The target is the bacterial crossover junction endodeoxyribonuclease RuvC: MRVLAFDPGFERLGIAIVEKVGGKEVLLHSECVRTSAKLTFPQRLAELGVAVQATIDAWQPGCVAVESVFFEKNAKTAMDVAAVRGMLLYIASSVGLPAHEYTPLQVKVAITGYGKSDKAAIAAMIPRLVTIPEKKRLDDEMDAIAVGLTCLASNKFI

The starting binder is an 84-residue minibinder: SPPLSPEERKKAGERALEEAELALDHPEIYLEIMPKVTKRIQLHAGDDIDIFRELMQIARYIVVNPGKAEKEEVLERFREVLAR

Folding the sequences together gives this model.
Amino acid sequence: MRVLAFDPGFERLGIAIVEKVGGKEVLLHSECVRTSAKLTFPQRLAELGVAVQATIDAWQPGCVAVESVFFEKNAKTAMDVAAVRGMLLYIASSVGLPAHEYTPLQVKVAITGYGKSDKAAIAAMIPRLVTIPEKKRLDDEMDAIAVGLTCLASNKFI
Amino acid sequence: SPPLSPEERKKAGERALEEAELALDHPEIYLEIMPKVTKRIQLHAGDDIDIFRELMQIARYIVVNPGKAEKEEVLERFREVLAR
Repeated sequence: MRVLAFDPGFERLGIAIVEKVGGKEVLLHSECVRTSAKLTFPQRLAELGVAVQATIDAWQPGCVAVESVFFEKNAKTAMDVAAVRGMLLYIASSVGLPAHEYTPLQVKVAITGYGKSDKAAIAAMIPRLVTIPEKKRLDDEMDAIAVGLTCLASNKFI
Repeated sequence: SPPLSPEERKKAGERALEEAELALDHPEIYLEIMPKVTKRIQLHAGDDIDIFRELMQIARYIVVNPGKAEKEEVLERFREVLAR
């Protein structure tokens, strides 16, 4: 099973491709996508969508995973993230990919065992859970990997 | 701190299994229980990365399938990995 996972953000969109083969979990791809601040909101959203579609075309995932519940104190940021989530769900549906949602609490407990873990705790745990190349990654990228590993657990491990 | 003895690691595994069963029986509070399970998994596995990863896959399965996980199958798999 191959999962395309997202940490949805407008300024930074975290993307990961994770796969489970024979009970082994692997990271195939991860990145953080940004767009030019000189573009309008619809243009930036379209560029994010192009990047997402290109990732689907390159990796041929079987499903999509995103975090389900989002609370944001800044109303504009919350609306921007909601627009990105809407775009992601639309793209997944338009190409026939099932989409799965996980709460931030589920992801944190699944990855670190502690529901109040910070981003550093998640980032430190991921190399213990899956073999990944040593390199510096943005928190948004690591969060997308975490969502992907949480989604891989949805299927029976037997 | 000194490393756990084999007997202490075995007890950590037994408690992880008991707490996993409790989480499976109580989907309304399972997210409060699972941190204990994960902590016991880390203590049991120690430096054995393969055991750690397999037990953590079972723990994640419980976390994402509240009230849906087949209890007997999950616990049997948990026991199998603990016995290695």

The site on RuvC takes in a stretch from L105 to Y114, another from M125 to T131, the region from L149 to F157, and a strand carrying K24 and E25. The binder's second helix lies against the first stretch, its third helix runs across the site, and its fourth meets target F157. Every structure and every change in binding here comes from computation, not experiment.

We begin with T38N/M56L, and predicted affinity goes down. On the binder's second helix, N38 keeps the threonine's contact with target G113 and adds a backbone hydrogen bond. On the third, M56 rests against target L129, which the shorter, branched leucine no longer holds. Binder F52 loses L129 too, and I49 loses R128. The new hydrogen bond may not make up for this looser packing, though we cannot separate the two replacements. The starting design remains the incumbent, our best so far.

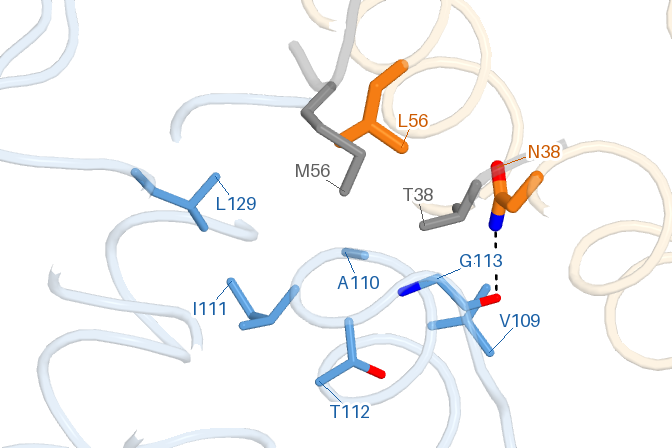
T38N/M56L near target G113 and L129, with old side chains in gray, new ones in orange and target residues in blue. Each close-up shows one of several predicted models, with close polar atoms joined by dashes; some don't hold up in repeat predictions, and the text doesn't count them.

Scoring A16G suggests essentially unchanged binding. This position is on the binder's first helix, and neither residue engages the target. Glycine generally makes a helix less stable, but no cost is apparent here, and we keep the alanine.

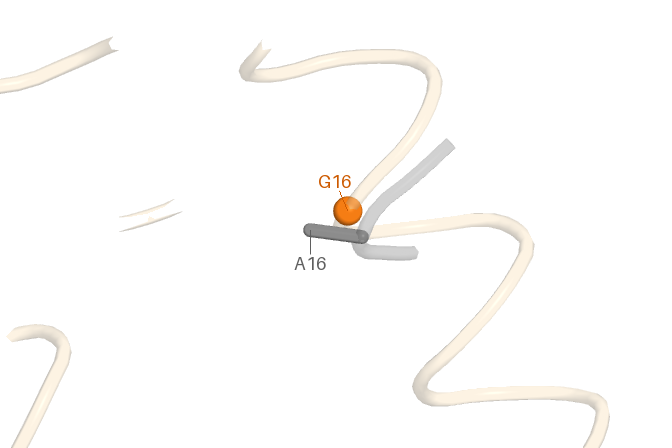
A16G, with no target residue close enough to be drawn.

In the modelled complex, Y30T/M56Y binds less favorably than the incumbent. Threonine gives up binder Y30's faint contact with target Q106. Y56 reaches further than methionine, touching target I111, M125 and L129 and hydrogen bonding to the backbone of I111 and T112. Meanwhile binder V63 trades Q106 and A110 for V109, and I49 loses R128. Perhaps the ring makes its contacts by displacing the helix. Neither replacement is kept.

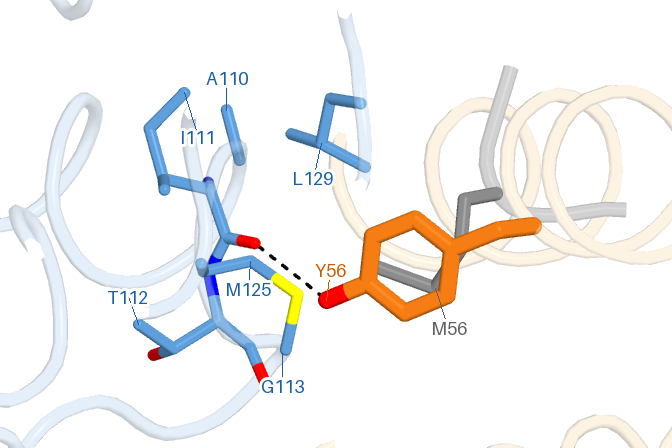
M56Y among target I111, T112, M125 and L129.

L31N is predicted to enhance affinity. The leucine, on the binder's second helix, sits against target L105 and V109, while asparagine only grazes them. Yet binder Y30 and M34 now meet V109, and P35 meets Y114, although V63 loses Q106 and V64 loses Y102. A polar residue is an odd match for this hydrophobic surface, so the benefit may come from the neighbors settling differently. This variant becomes the incumbent.

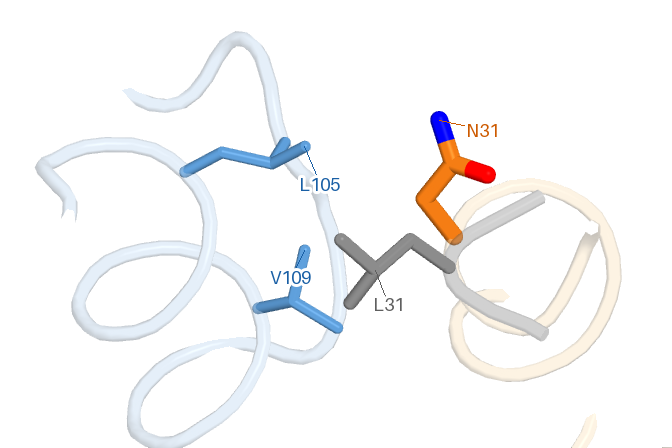
L31N beside target L105 and V109.

For F52E/I58Y/E70Y, predicted affinity falls sharply. Binder F52 nestles among target M125, R128 and L129, and glutamate exchanges all that packing for a salt bridge to R128. Y58 just brushes target I158, while Y70, in a binder loop, replaces a salt bridge to K156 with simple contact. Removing an aromatic ring from a largely nonpolar patch is a plausible cause, though it is not tested alone. The incumbent stands.

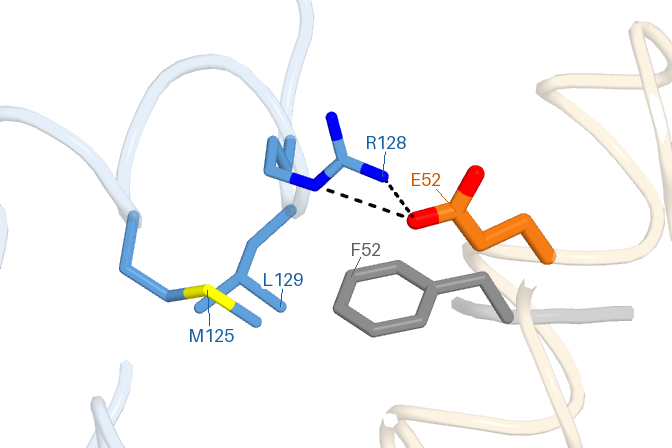
F52E facing target M125, R128 and L129.

Scoring T38V/R40G/E76A suggests better binding. The binder's T38 is only loosely in touch with target T112 and G113, whereas valine sits firmly against both, and binder V63 regains Q106. Valine has threonine's shape with a methyl in place of the hydroxyl, which may suit a close fit here. Positions 40 and 76 make no lasting target contact before or after, but we cannot rule out their contribution. All three replacements go forward.

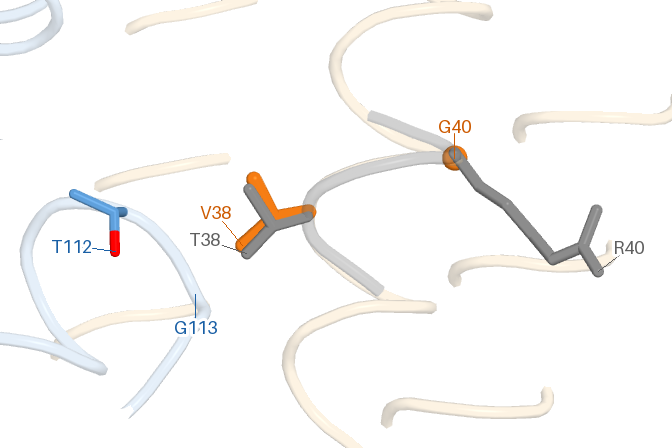
T38V/R40G, shown with target T112 and G113.

In the model, P35N/R53Y/Y61D binds far less favorably than the incumbent. It cannot be placed reliably on the target, so we can only consider what is removed. Binder P35 lies against target G113, and Y61 covers N155, K156 and F157. Binder R53 hydrogen bonds to T131 and to the target backbone around R128, a network that tyrosine's single hydroxyl is unlikely to reproduce. Any of these losses could matter, and the variant is dropped.

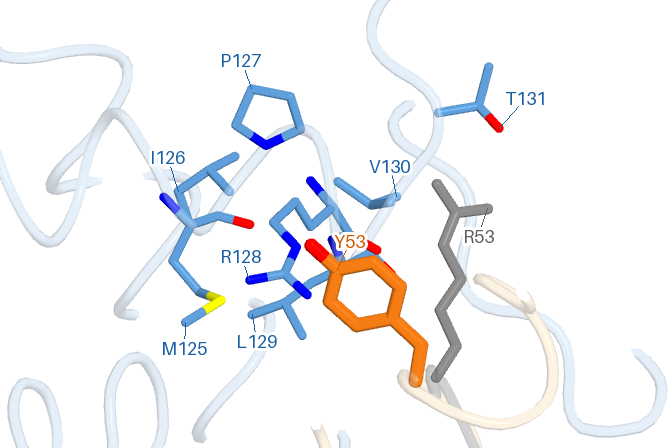
R53Y near target P127, R128, L129, V130 and T131, with the variant laid onto the earlier design's pose.

The prediction for M34H/V38H/R60N is strongly affinity-reducing, again without a trustworthy bound structure. In the incumbent, binder M34 touches target V109, V38 touches T112 and G113, and R60 lies against A110 while forming a salt bridge to E25. Histidines put polar rings at two nonpolar positions, and asparagine has neither arginine's reach nor its charge. We cannot apportion the blame, and we keep none of them.

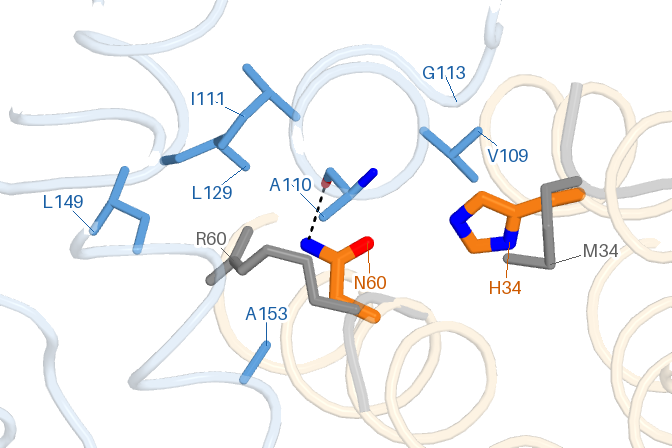
R60N and M34H near target V109, A110, G113 and L149.

With N31L/P66I, predicted affinity goes up. The restored leucine makes firm contact with target L105, where asparagine only skims the surface, though binder Y30 loses V109 and V63 loses Q106. Position 66, in the loop after the binder's third helix, has no stable contact as either residue. Since the opposite replacement at 31 also helped earlier, we cannot simply credit leucine. Its new surroundings may matter, or the loop may benefit from losing proline's constraint. The contacts do not settle it. This is our new incumbent.

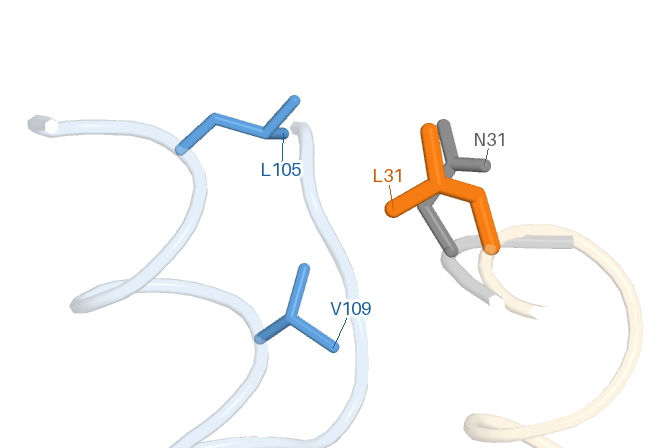
N31L beside target L105 and V109.

Scoring E73D suggests little change in binding. On the binder's fourth helix, E73 forms a salt bridge with target K156. The shorter aspartate keeps the charge but only grazes K156 and F157, while binder M34 picks up G113. The bridge appears to contribute little, and the incumbent stays.

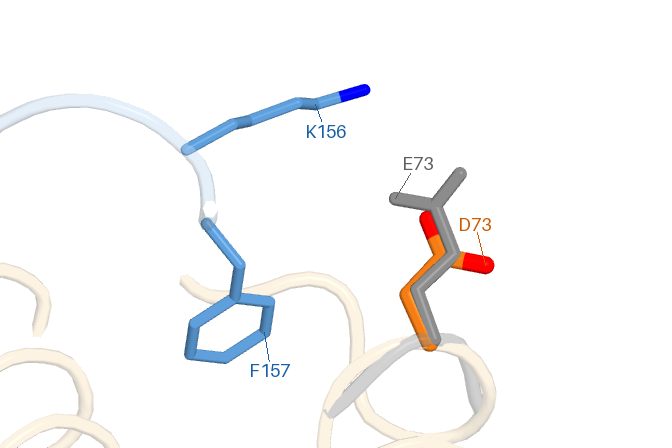
E73D near target K156 and F157.

Modelled with the target, L31Y/I58T/V63P binds much less favorably than the incumbent. Y31 still meets target L105, and position 58 stays clear of the target. Binder V63, however, sits against V109 and A110, and proline retains only a trace of the V109 contact. Binder Y61 also loses N155, and the E73 salt bridge opens. Proline lacks the backbone hydrogen that a helix needs, so distortion of the third helix is a reasonable suspicion. We set this variant aside.

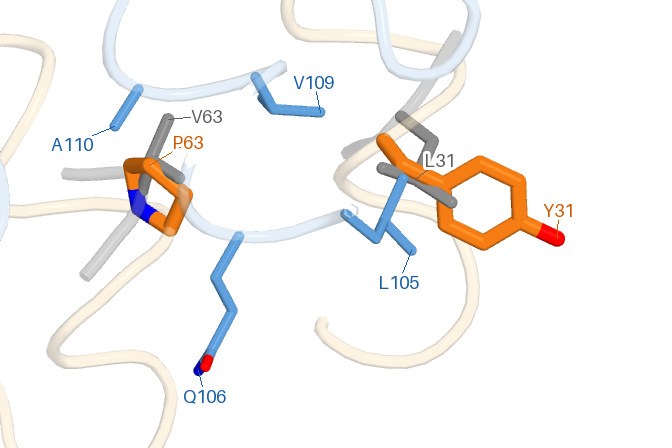
V63P and L31Y facing target L105, Q106, V109 and A110.

Q42M/E70D is predicted to be roughly affinity-neutral. Binder Q42 lightly touches target M125 and R128, and methionine makes a firmer nonpolar contact with M125. D70 loses the glutamate's marginal contact with K156, and the E73 bridge to that lysine goes too. These effects may be small or may cancel, and neither replacement is adopted.

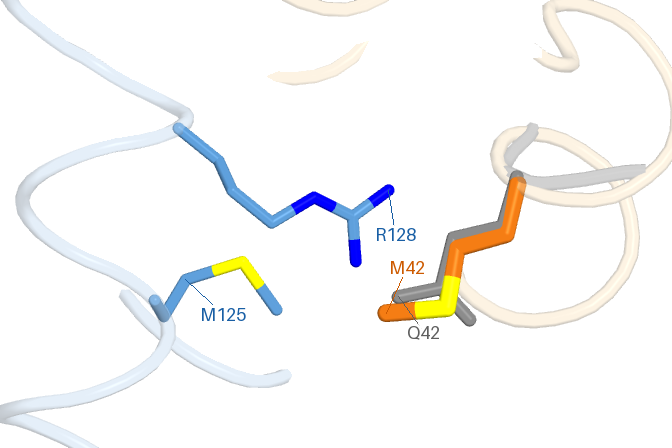
Q42M near target M125 and R128.

Predicted affinity for K11E/E70D stays about the same. The charge reversal at 11 is on the binder's first helix, which makes no contact with the target there, and D70 again lets go of K156. That weak contact seems dispensable. The incumbent is unchanged.

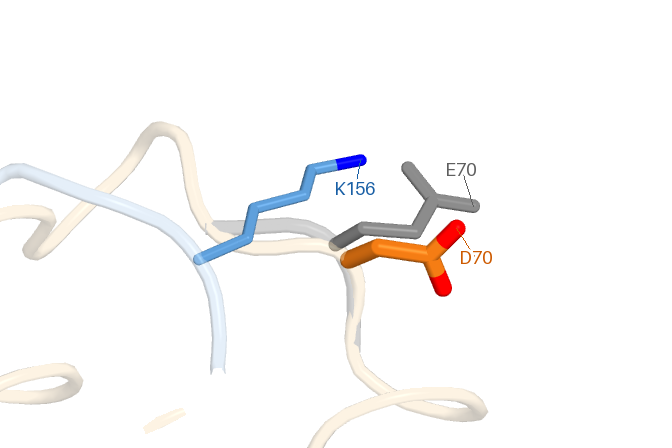
E70D near target K156.

Scoring M34W/E73A suggests much the same binding. Tryptophan keeps the methionine's contact with target V109 and extends to G113, but binder P35 loses G113 and V64 loses T150. Alanine removes the salt bridge to K156. There seems to be room for a large ring at 34, with no evident net reward, so we do not take this variant.

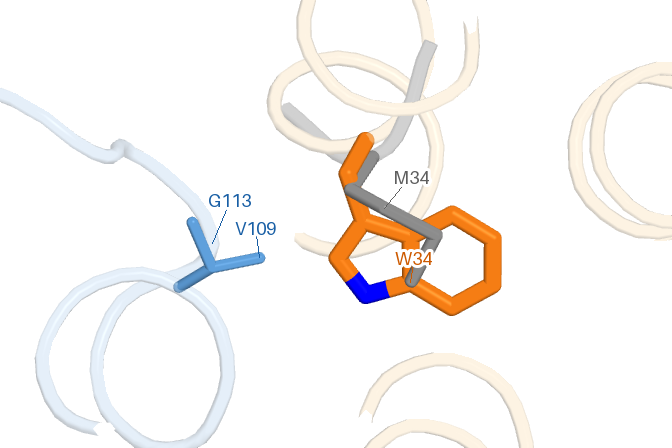
M34W against target V109 and G113.

In the model, R60Y binds far less favorably than the incumbent, and no dependable bound arrangement emerges. Here a single replacement is responsible. Binder R60, on the third helix, lays its flexible chain against target A110 and pairs its charge with E25. A rigid, neutral tyrosine cannot make that salt bridge and may not fit the space. Together with the variant containing R60N, this suggests that length and positive charge both suit this position. The arginine stays.

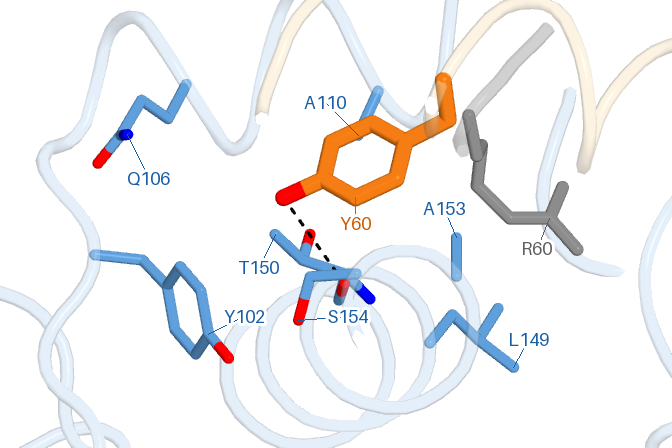
R60Y among target Q106, A110, L149, T150 and A153.

L31Y/R53L/M56F is predicted to reduce affinity greatly. This time Y31 loses target L105. L53 touches L129 but gives up all of the arginine's hydrogen bonds. F56 spreads across I111, T112, M125 and L129, and binder R60 gains backbone hydrogen bonds, yet M34, P35 and V38 on the second helix each lose a contact. The missing R53 network is a likely cost, and a ring at 56 may again be pushing other residues out of place. We retain the incumbent.

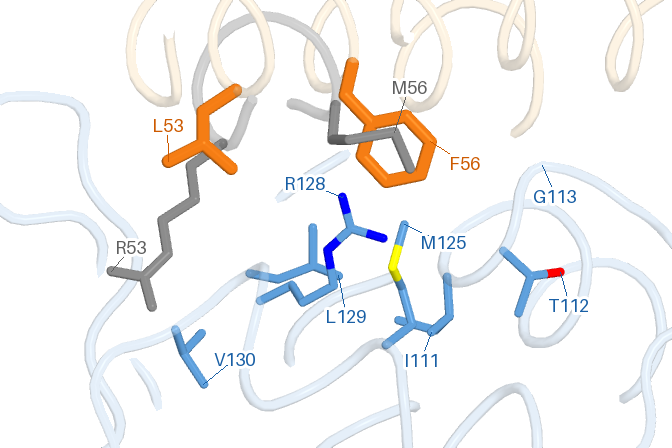
R53L and M56F near target I111, T112, M125, R128, L129 and V130.

For E73Q, predicted affinity is about level. Neutral glutamine gives up the salt bridge to target K156 and just brushes F157, and binder Y61 loses N155. As with aspartate and alanine here, the bridge appears expendable, perhaps because solvent competes for it. The incumbent keeps its glutamate.

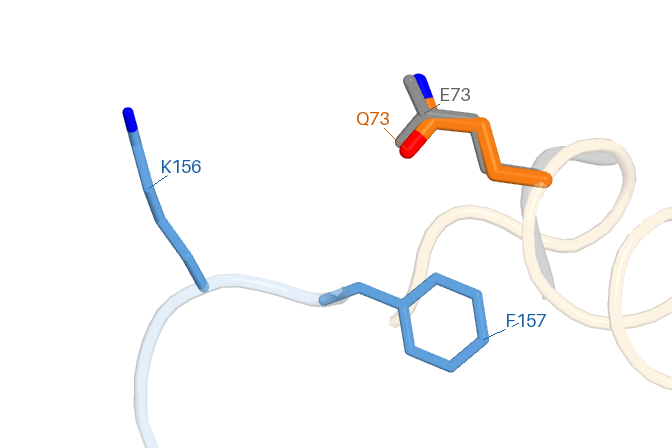
E73Q near target K156 and F157.

The best design overall therefore carries T38V/R40G/P66I/E76A, with position 31 back at its original leucine. It is predicted to bind far better than the starting design, and its interface is modelled with confidence.

Its sequence is: SPPLSPEERKKAGERALEEAELALDHPEIYLEIMPKVVKGIQLHAGDDIDIFRELMQIARYIVVNIGKAEKEEVLARFREVLAR

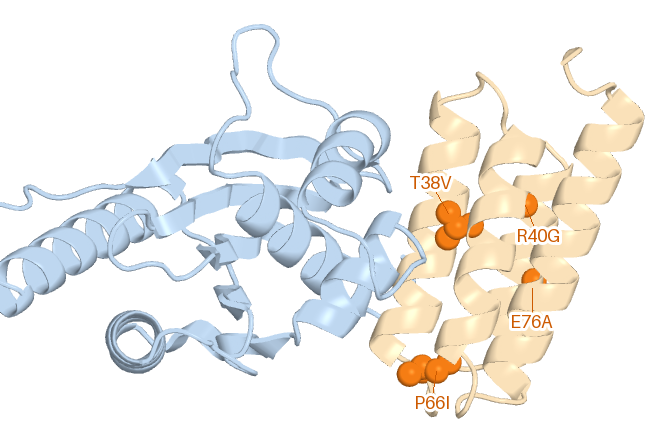
The whole final complex, with the target in pale blue, the binder in pale orange and the side chains that differ from the start as orange spheres.

So what does RuvC want from a binder? The predictions favor an intact third helix carrying two arginines. The clearest case is binder R60, paired with target E25. R53, hydrogen bonded to T131 and the nearby backbone, also looks important, although it is only ever replaced in combination. With the same caveat, they favor aromatic F52 against target M125, R128 and L129, flexible M56 on L129, Y61 by N155 and K156, and compact V63 on V109 and A110.

On the binder's second helix, the favored design offers nonpolar side chains: M34, P35 and V38 along target V109 to Y114, and L31 at L105, where the preference between leucine and asparagine remains unresolved. The acidic residues at binder positions 70 and 73 appear to matter little. The predictions argue against removing either arginine, putting a charge at 52 or introducing proline at 63. They also counsel caution with rings at 56, where extra contacts come with poorer predicted binding in both variants that have them.